# Varying a minibinder against a HEPN domain protein

The surface this binder covers belongs to a HEPN domain-containing protein from Chloroflexota. It is mostly helical, with a positively charged loop, a stretch of small and nonpolar residues, and a helix bearing acidic side chains.

Target sequence: MDDPTWKEVALYIENAHESLSVAKLNLDNDFYAAAINRAYYAIFYAANALLVTKNLSRSKHTGVLAAFRQHFVKTGLVSPELSEIYGQVMDDRHEGDYELITATSQEDAAIDLQQAHRFVDAVEAWLTKESWL

Starting minibinder, 76 residues: SERQAFFDAVFREFLDLHAEAKRAMRAAGQERVSPDQLFYAGNDFGFEVVEEAGLDDEDTEDLADVVYRAAVEVSR

Predicted complex (target, then binder):
């Protein structure tokens, strides 16, 4: 039986990978704040894919982060490092969103994209191990 | 309203909690304390509030947002 939840997990992961591709494009064209923004959304979509496996849904960005930490980090299902990545990229995106002139550097954007790749890869590995992918 | 008064009280309490956490992090050698560091430091207490108050999913999301807004304020 095809479970709508299974399809939804796959769609979130597809969106995560698309966001990583767009982040790379922005980084390569020196759009560093935009690259961080897309790196953040890759993480956000991957976290939502995890929440779907627990039949959880959140409407706010802070709600997704809190639920991810409560249900996957605190329980030991994923590494605490993923929590640190999520928070750091969210902080970097938040600073860029409230600045008239961004101070975002190539190095900051490149690190955040690399960390977003690590996050998405780890989530995808967990989802594959647990037979959601 | 009673709901608004509840979240106003939560906001004020987390301002104090985050300020204490910020002081502890600075005493440990951190020069800058980010909004998420404070938000995560309050995570366990936030879920205690959820449990003790019996918050539904919608109010739980609003609580997380209030706690985060307090973290942003204190981090400045």
């Amino acid at each position: 039986m095809d479970d709508p939840t299974w399809k939804e997990v796959a769609l979130y992961i597809e969106n995560a990978h698309e966001s990583l591709s767009v982040a790379k494009l922005n980084l390569d064209n020196d759009f560093y704040a935009a690259a961080i923004n897309r790196a953040y959304y890759a993480i956000f979509y991957a976290a939502n894919a995890l929440l779907v496996t627990k039949n959880l849904s959140r409407s706010k960005h802070t709600g997704v982060l809190a639920a991810f930490r409560q249900h996957f980090v605190k329980t030991g299902l994923v590494s605490p490092e993923l929590s640190e990545i999520y928070g750091q990229v969210m902080d970097d995106r938040h600073e860029g969103d409230y600045e008239l002139i961004t101070a975002t550097s190539q190095e900051d954007a490149a690190i955040d994209l690399q960390q977003a790749h690590r996050f998405v890869d780890a989530v995808e590995a967990w989802l594959t191990k647990e037979s959601w992918l | 309203s009673e709901r608004q008064a509840f979240f106003d009280a939560v906001f004020r309490e987390f301002l104090d909690l985050h300020a204490e956490a910020k002081r502890a992090m600075r005493a440990a050698g951190q020069e800058r304390v980010s909004p998420d560091q404070l938000f995560y430091a309050g995570n366990d207490f936030g879920f205690e509030v959820v449990e003790e108050a019996g918050l539904d999913d919608e109010d739980t999301e609003d609580l997380a947002d209030v706690v985060y807004r307090a973290a942003v304020e204190v981090s400045r």

All structures and outcomes here are computed predictions, with nothing measured at the bench. Each step makes one or two changes to the binder and is compared with the baseline, the best design up to that point.

## Step 1: Y40R

Y40R underperforms the starting design by a wide margin in silico. Y40, on binder helix 2, rests against target R69. An arginine would put a positive charge beside another, which may be why the model cannot place the variant reliably.

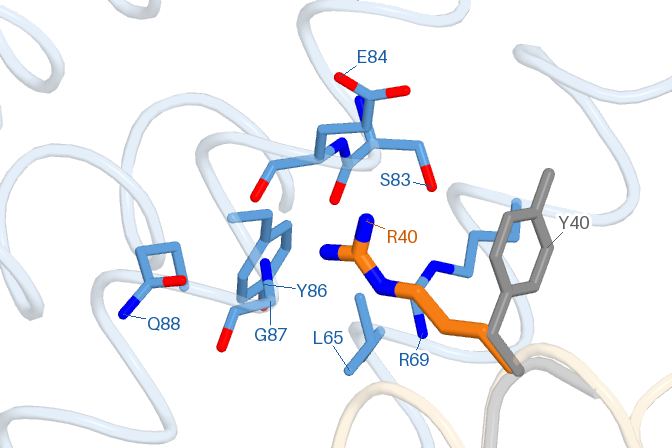
Y40R laid onto the baseline pose near target L65, R69 and E84, with the old side chain gray, the new one orange and target residues blue. Only one of the repeated predictions is pictured each time, with dashes for its possible hydrogen bonds; some don't hold up in repeat predictions, and the text doesn't count them.

## Step 2: D36Q and F47T

Together, D36Q and F47T have a strongly negative predicted effect. On binder helix 2, D36 forms a salt bridge with target R69, and F47 lies against target A66 and Q70. The variant has no dependable pose. Losing the charge, the ring or both could be responsible.

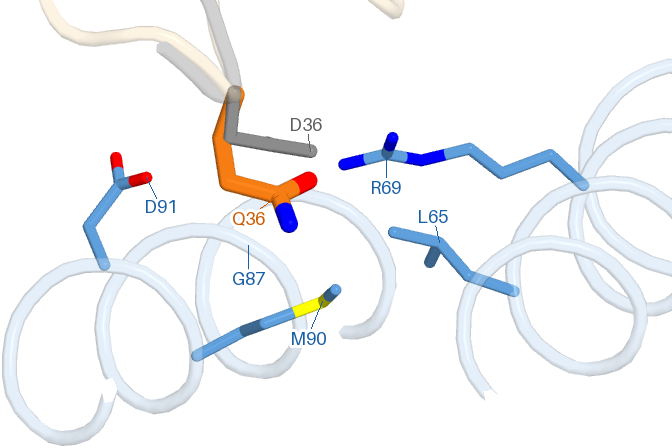
D36Q superimposed on the baseline pose, with target R69, G87 and D91.

## Step 3: D62M

With D62M, the design is far less likely to bind, by the model. D62, on binder helix 3, pairs with target K60. Neutral methionine cannot make that salt bridge, a plausible reason why no convincing complex emerges.

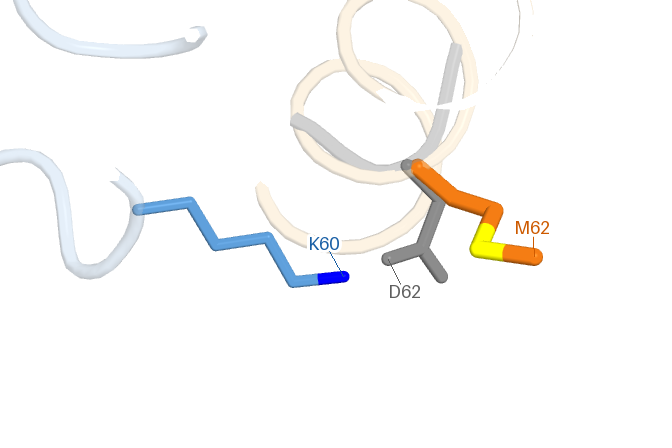
D62M overlaid on the baseline pose beside target K60.

## Step 4: F39I and E61Q

The pair F39I and E61Q underperforms badly in silico. Binder F39, on helix 2, touches target L65, while E61, on helix 3, hydrogen-bonds to the target loop at S59 and K60. The changes remove a ring and a charge suited to that basic loop. The resulting pose is uncertain, and their effects cannot be separated.

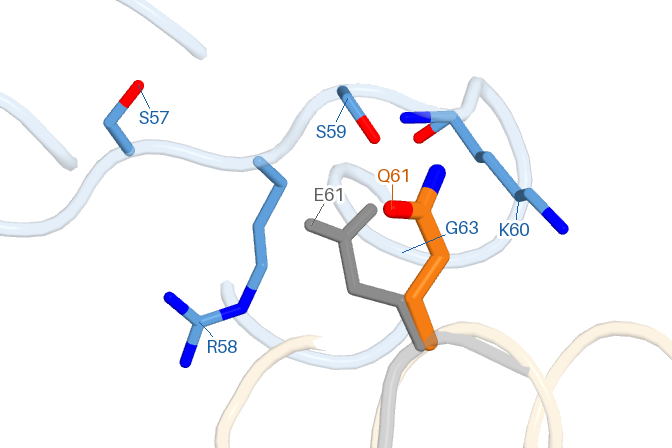
E61Q laid onto the baseline pose near target R58, S59 and K60.

## Step 5: F39K

The predicted effect of F39K is large and negative. Lysine puts a charge where the binder's phenylalanine meets nonpolar target L65. Burying it is probably costly, though the model offers no reliable pose to inspect.

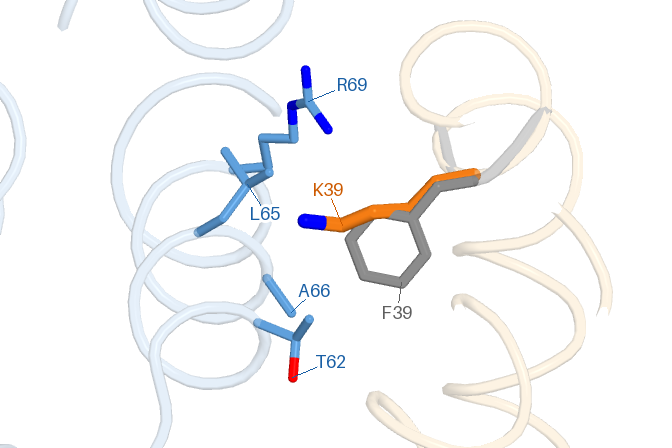
F39K superimposed on the baseline pose, with target T62, L65 and A66.

## Step 6: D36E and Y68L

Combining D36E with Y68L makes binding much less likely, by the model. Glutamate keeps the charge facing target R69 but lengthens its reach. Leucine removes the ring on binder helix 3 that covers target T62 and M90. Either could spoil the fit, and the variant's placement is unresolved.

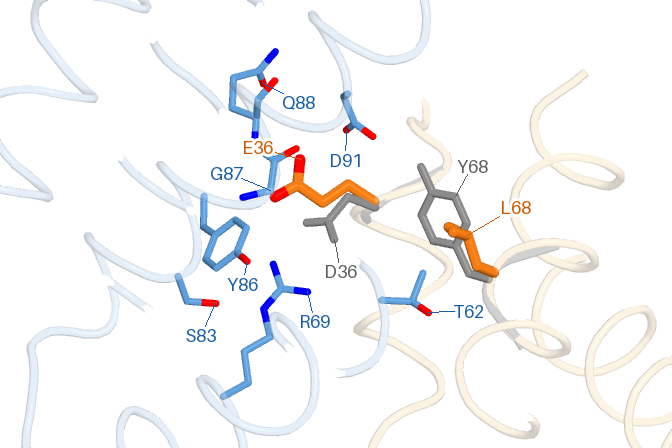
D36E and Y68L overlaid on the baseline pose near target T62, R69 and D91.

## Step 7: R32D and F39M

R32D with F39M greatly underperforms in silico. R32, in a binder loop, forms a salt bridge with target E95, which aspartate might repel. Methionine replaces the rigid ring against target L65 with a flexible chain. No trustworthy pose results, and neither change can be singled out.

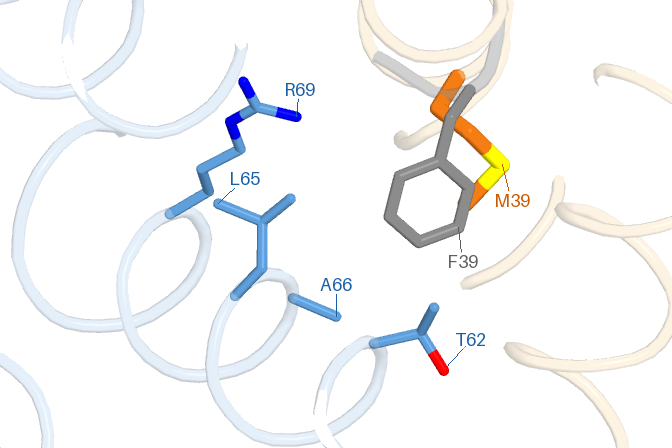
F39M with target T62, L65, A66 and R69.

## Step 8: D36Y

D36Y has a sharply negative predicted effect. Besides pairing with target R69, binder D36 sits against G87 and makes a backbone hydrogen bond to D91. Tyrosine lacks the charge and may be too bulky here. The model settles on no clear pose, and the starting design remains the baseline.

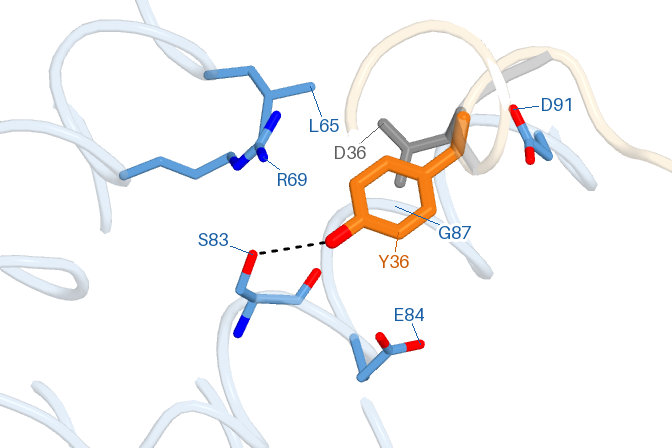
D36Y among target R69, G87 and D91.

## Step 9: A64F

A64F outperforms the baseline by a wide margin in silico. The alanine on binder helix 3 touches target T62, whereas phenylalanine reaches A66. Other binder residues gain contacts too: F39 meets target T62, E61 leans on K60, and D65 makes a backbone hydrogen bond to T62. The ring probably fills space over a small target side chain and helps seat both helices. A64F is carried forward.

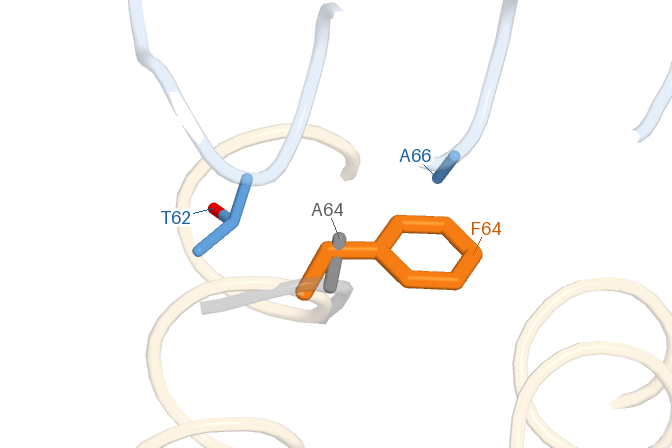
A64F beside target T62 and A66.

## Step 10: F47W

F47W makes the design more likely to bind, by the model. Tryptophan keeps the contacts with target A66 and Q70 and adds a hydrogen bond to Q70. Binder F64 now also touches target T62, while E61 stops packing against S59. A broader ring with a hydrogen-bond donor seems to suit this partly polar patch. F47W joins A64F in the baseline.

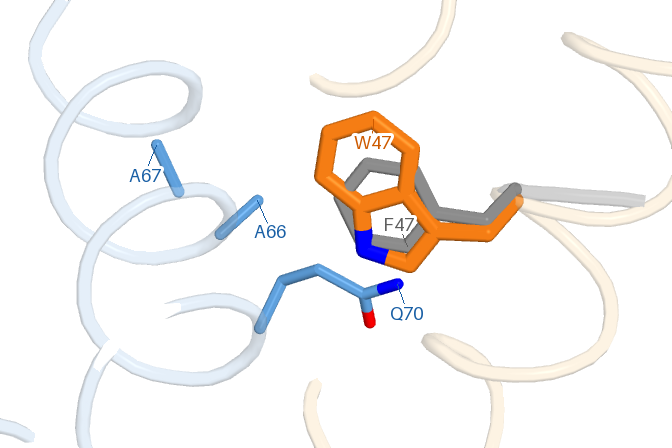
F47W with target A66, A67 and Q70.

## Step 11: D36A and F39L

For D36A with F39L, the predicted effect is strongly negative. Alanine cannot pair with target R69, and leucine offers less surface to target T62 and L65. Whichever matters more, the binder has no reliable pose even with its two new rings, so both changes are dropped.

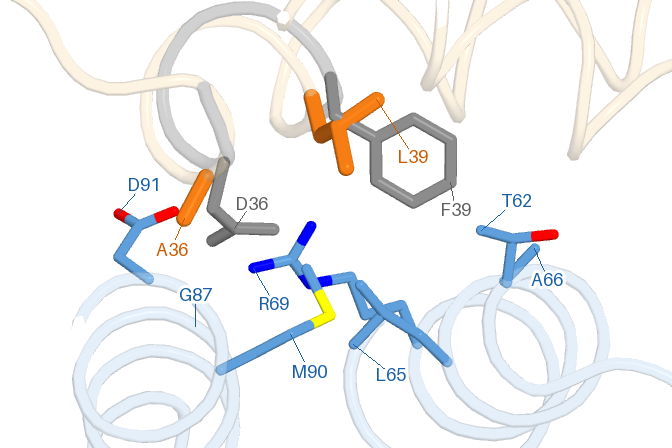
D36A and F39L near target T62, L65, R69 and D91.

## Step 12: E61S

E61S underperforms in silico and is not kept. Serine still touches target K60 and hydrogen-bonds to the S59 backbone, but it loses the R58 contact and glutamate's other hydrogen bonds to the loop. Binder D65 also loses a salt bridge with K60, though it stays in contact. A short, neutral side chain appears to hold this basic loop less well.

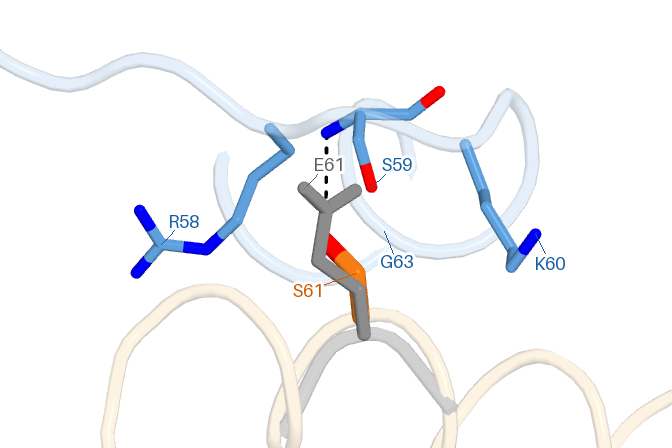
E61S beside target R58, S59 and K60.

## Step 13: R32K

The predicted effect of R32K is about neutral, and the baseline keeps arginine. Lysine makes no lasting target contact, so the salt bridge with target E95 disappears at no evident cost. That bridge probably contributes little, as is common for pairs exposed to water.

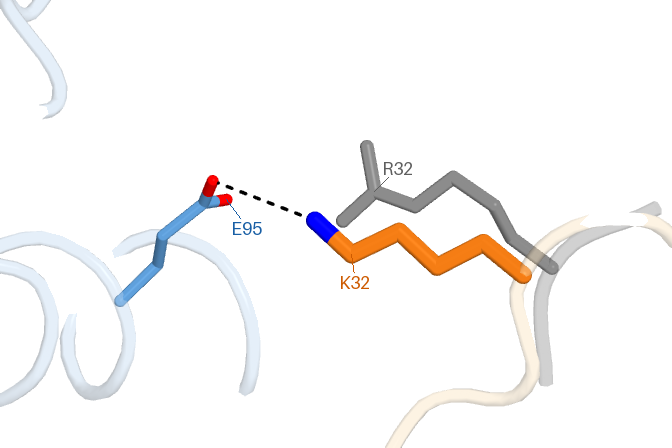
R32K with target E95.

## Step 14: S34T and E61D

S34T and E61D together outperform the baseline in silico. In the binder loop, threonine keeps serine's hydrogen bond to target D91 and also packs against it. Aspartate at 61 gains a salt bridge with target R58 and retains the hydrogen bonds to S59, though not the one to the K60 backbone.

Either change could supply the gain, and both are carried forward. Binder W47 meanwhile loses its hydrogen bond to target Q70, suggesting that this bond is dispensable.

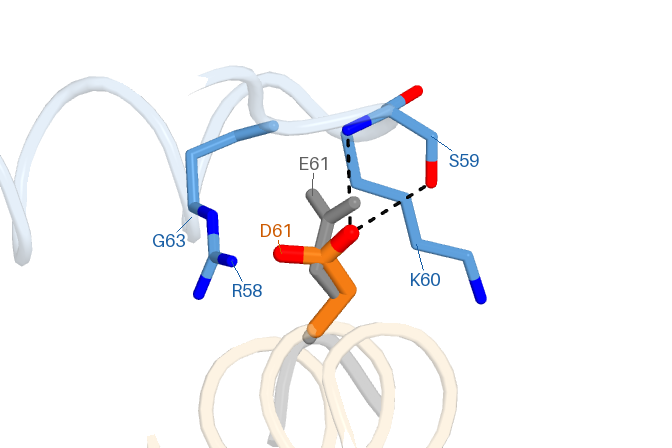
E61D with target R58, S59 and K60.

## Step 15: T34H

By the model, T34H leaves the design less likely to bind. Histidine only grazes target D91, giving up threonine's hydrogen bond and packing. New contacts from binder P35 and Y68 to target D91, and from binder D57 to target R58, apparently do not compensate. The baseline retains threonine.

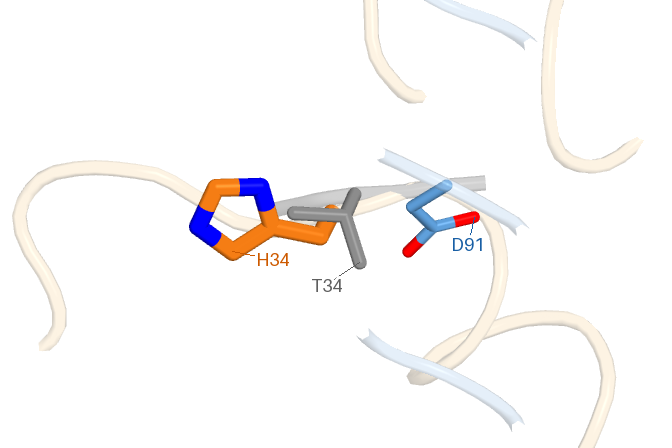
T34H beside target D91.

## Step 16: D36R

D36R underperforms heavily in silico. Arginine trades the salt bridge with target R69 for bridges with E84 and D91, and binder Y40 gains contacts with target L65 and S83. However, binder R32 loses its bridge to E95, and binder D65 loses its bridge to K60 and a hydrogen bond to T62. Attractive local pairings may come at the expense of the wider fit. The change is dropped.

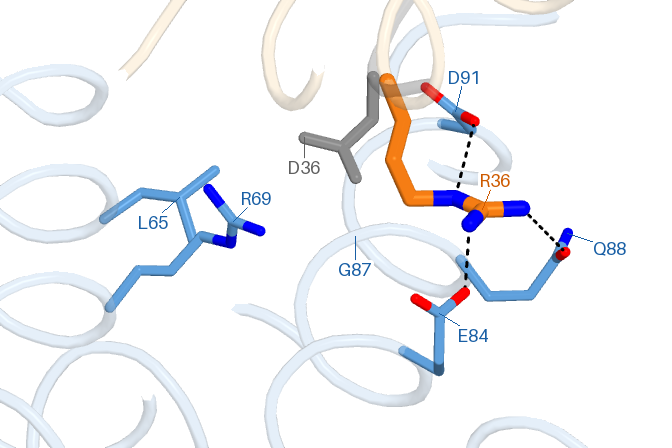
D36R among target R69, E84, G87 and D91.

## The resulting design

The best design overall comes from step 14 and carries S34T, F47W, E61D and A64F. It far outperforms the start in silico, and its interface is predicted with confidence.

Final sequence: SERQAFFDAVFREFLDLHAEAKRAMRAAGQERVTPDQLFYAGNDFGWEVVEEAGLDDEDTDDLFDVVYRAAVEVSR

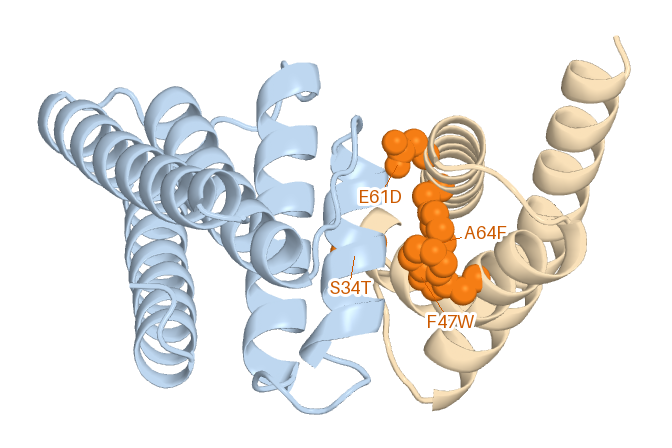
The whole final complex, with the target pale blue, the binder pale orange and side chains that differ from the start as orange spheres.

## What this target wants from a binder

The predictions favor aromatic side chains over the target patch of T62, L65 and A66. Phenylalanine at binder position 64 has the clearest support, followed by tryptophan at 47. F39, Y40 and Y68 are worth keeping, although Y68 is only changed as part of a pair.

Around these rings, the predictions favor acids facing the target's basic residues: binder D36 with target R69, D61 with R58, and D62 and D65 with K60. Binder D44 and D57 also pair with target K74 and R58, respectively, but like D65 they are never varied. A small hydroxyl-bearing side chain at binder position 34 suits target D91, while position 32 accepts arginine or lysine.

By the model, the things to avoid on the binder are positive charge at 36, 39 or 40, loss of the acid at 61 or 62, and histidine at 34. Position 36 deserves particular care, since every variant that replaces its aspartate, alone or in a pair, is predicted to be far less likely to bind.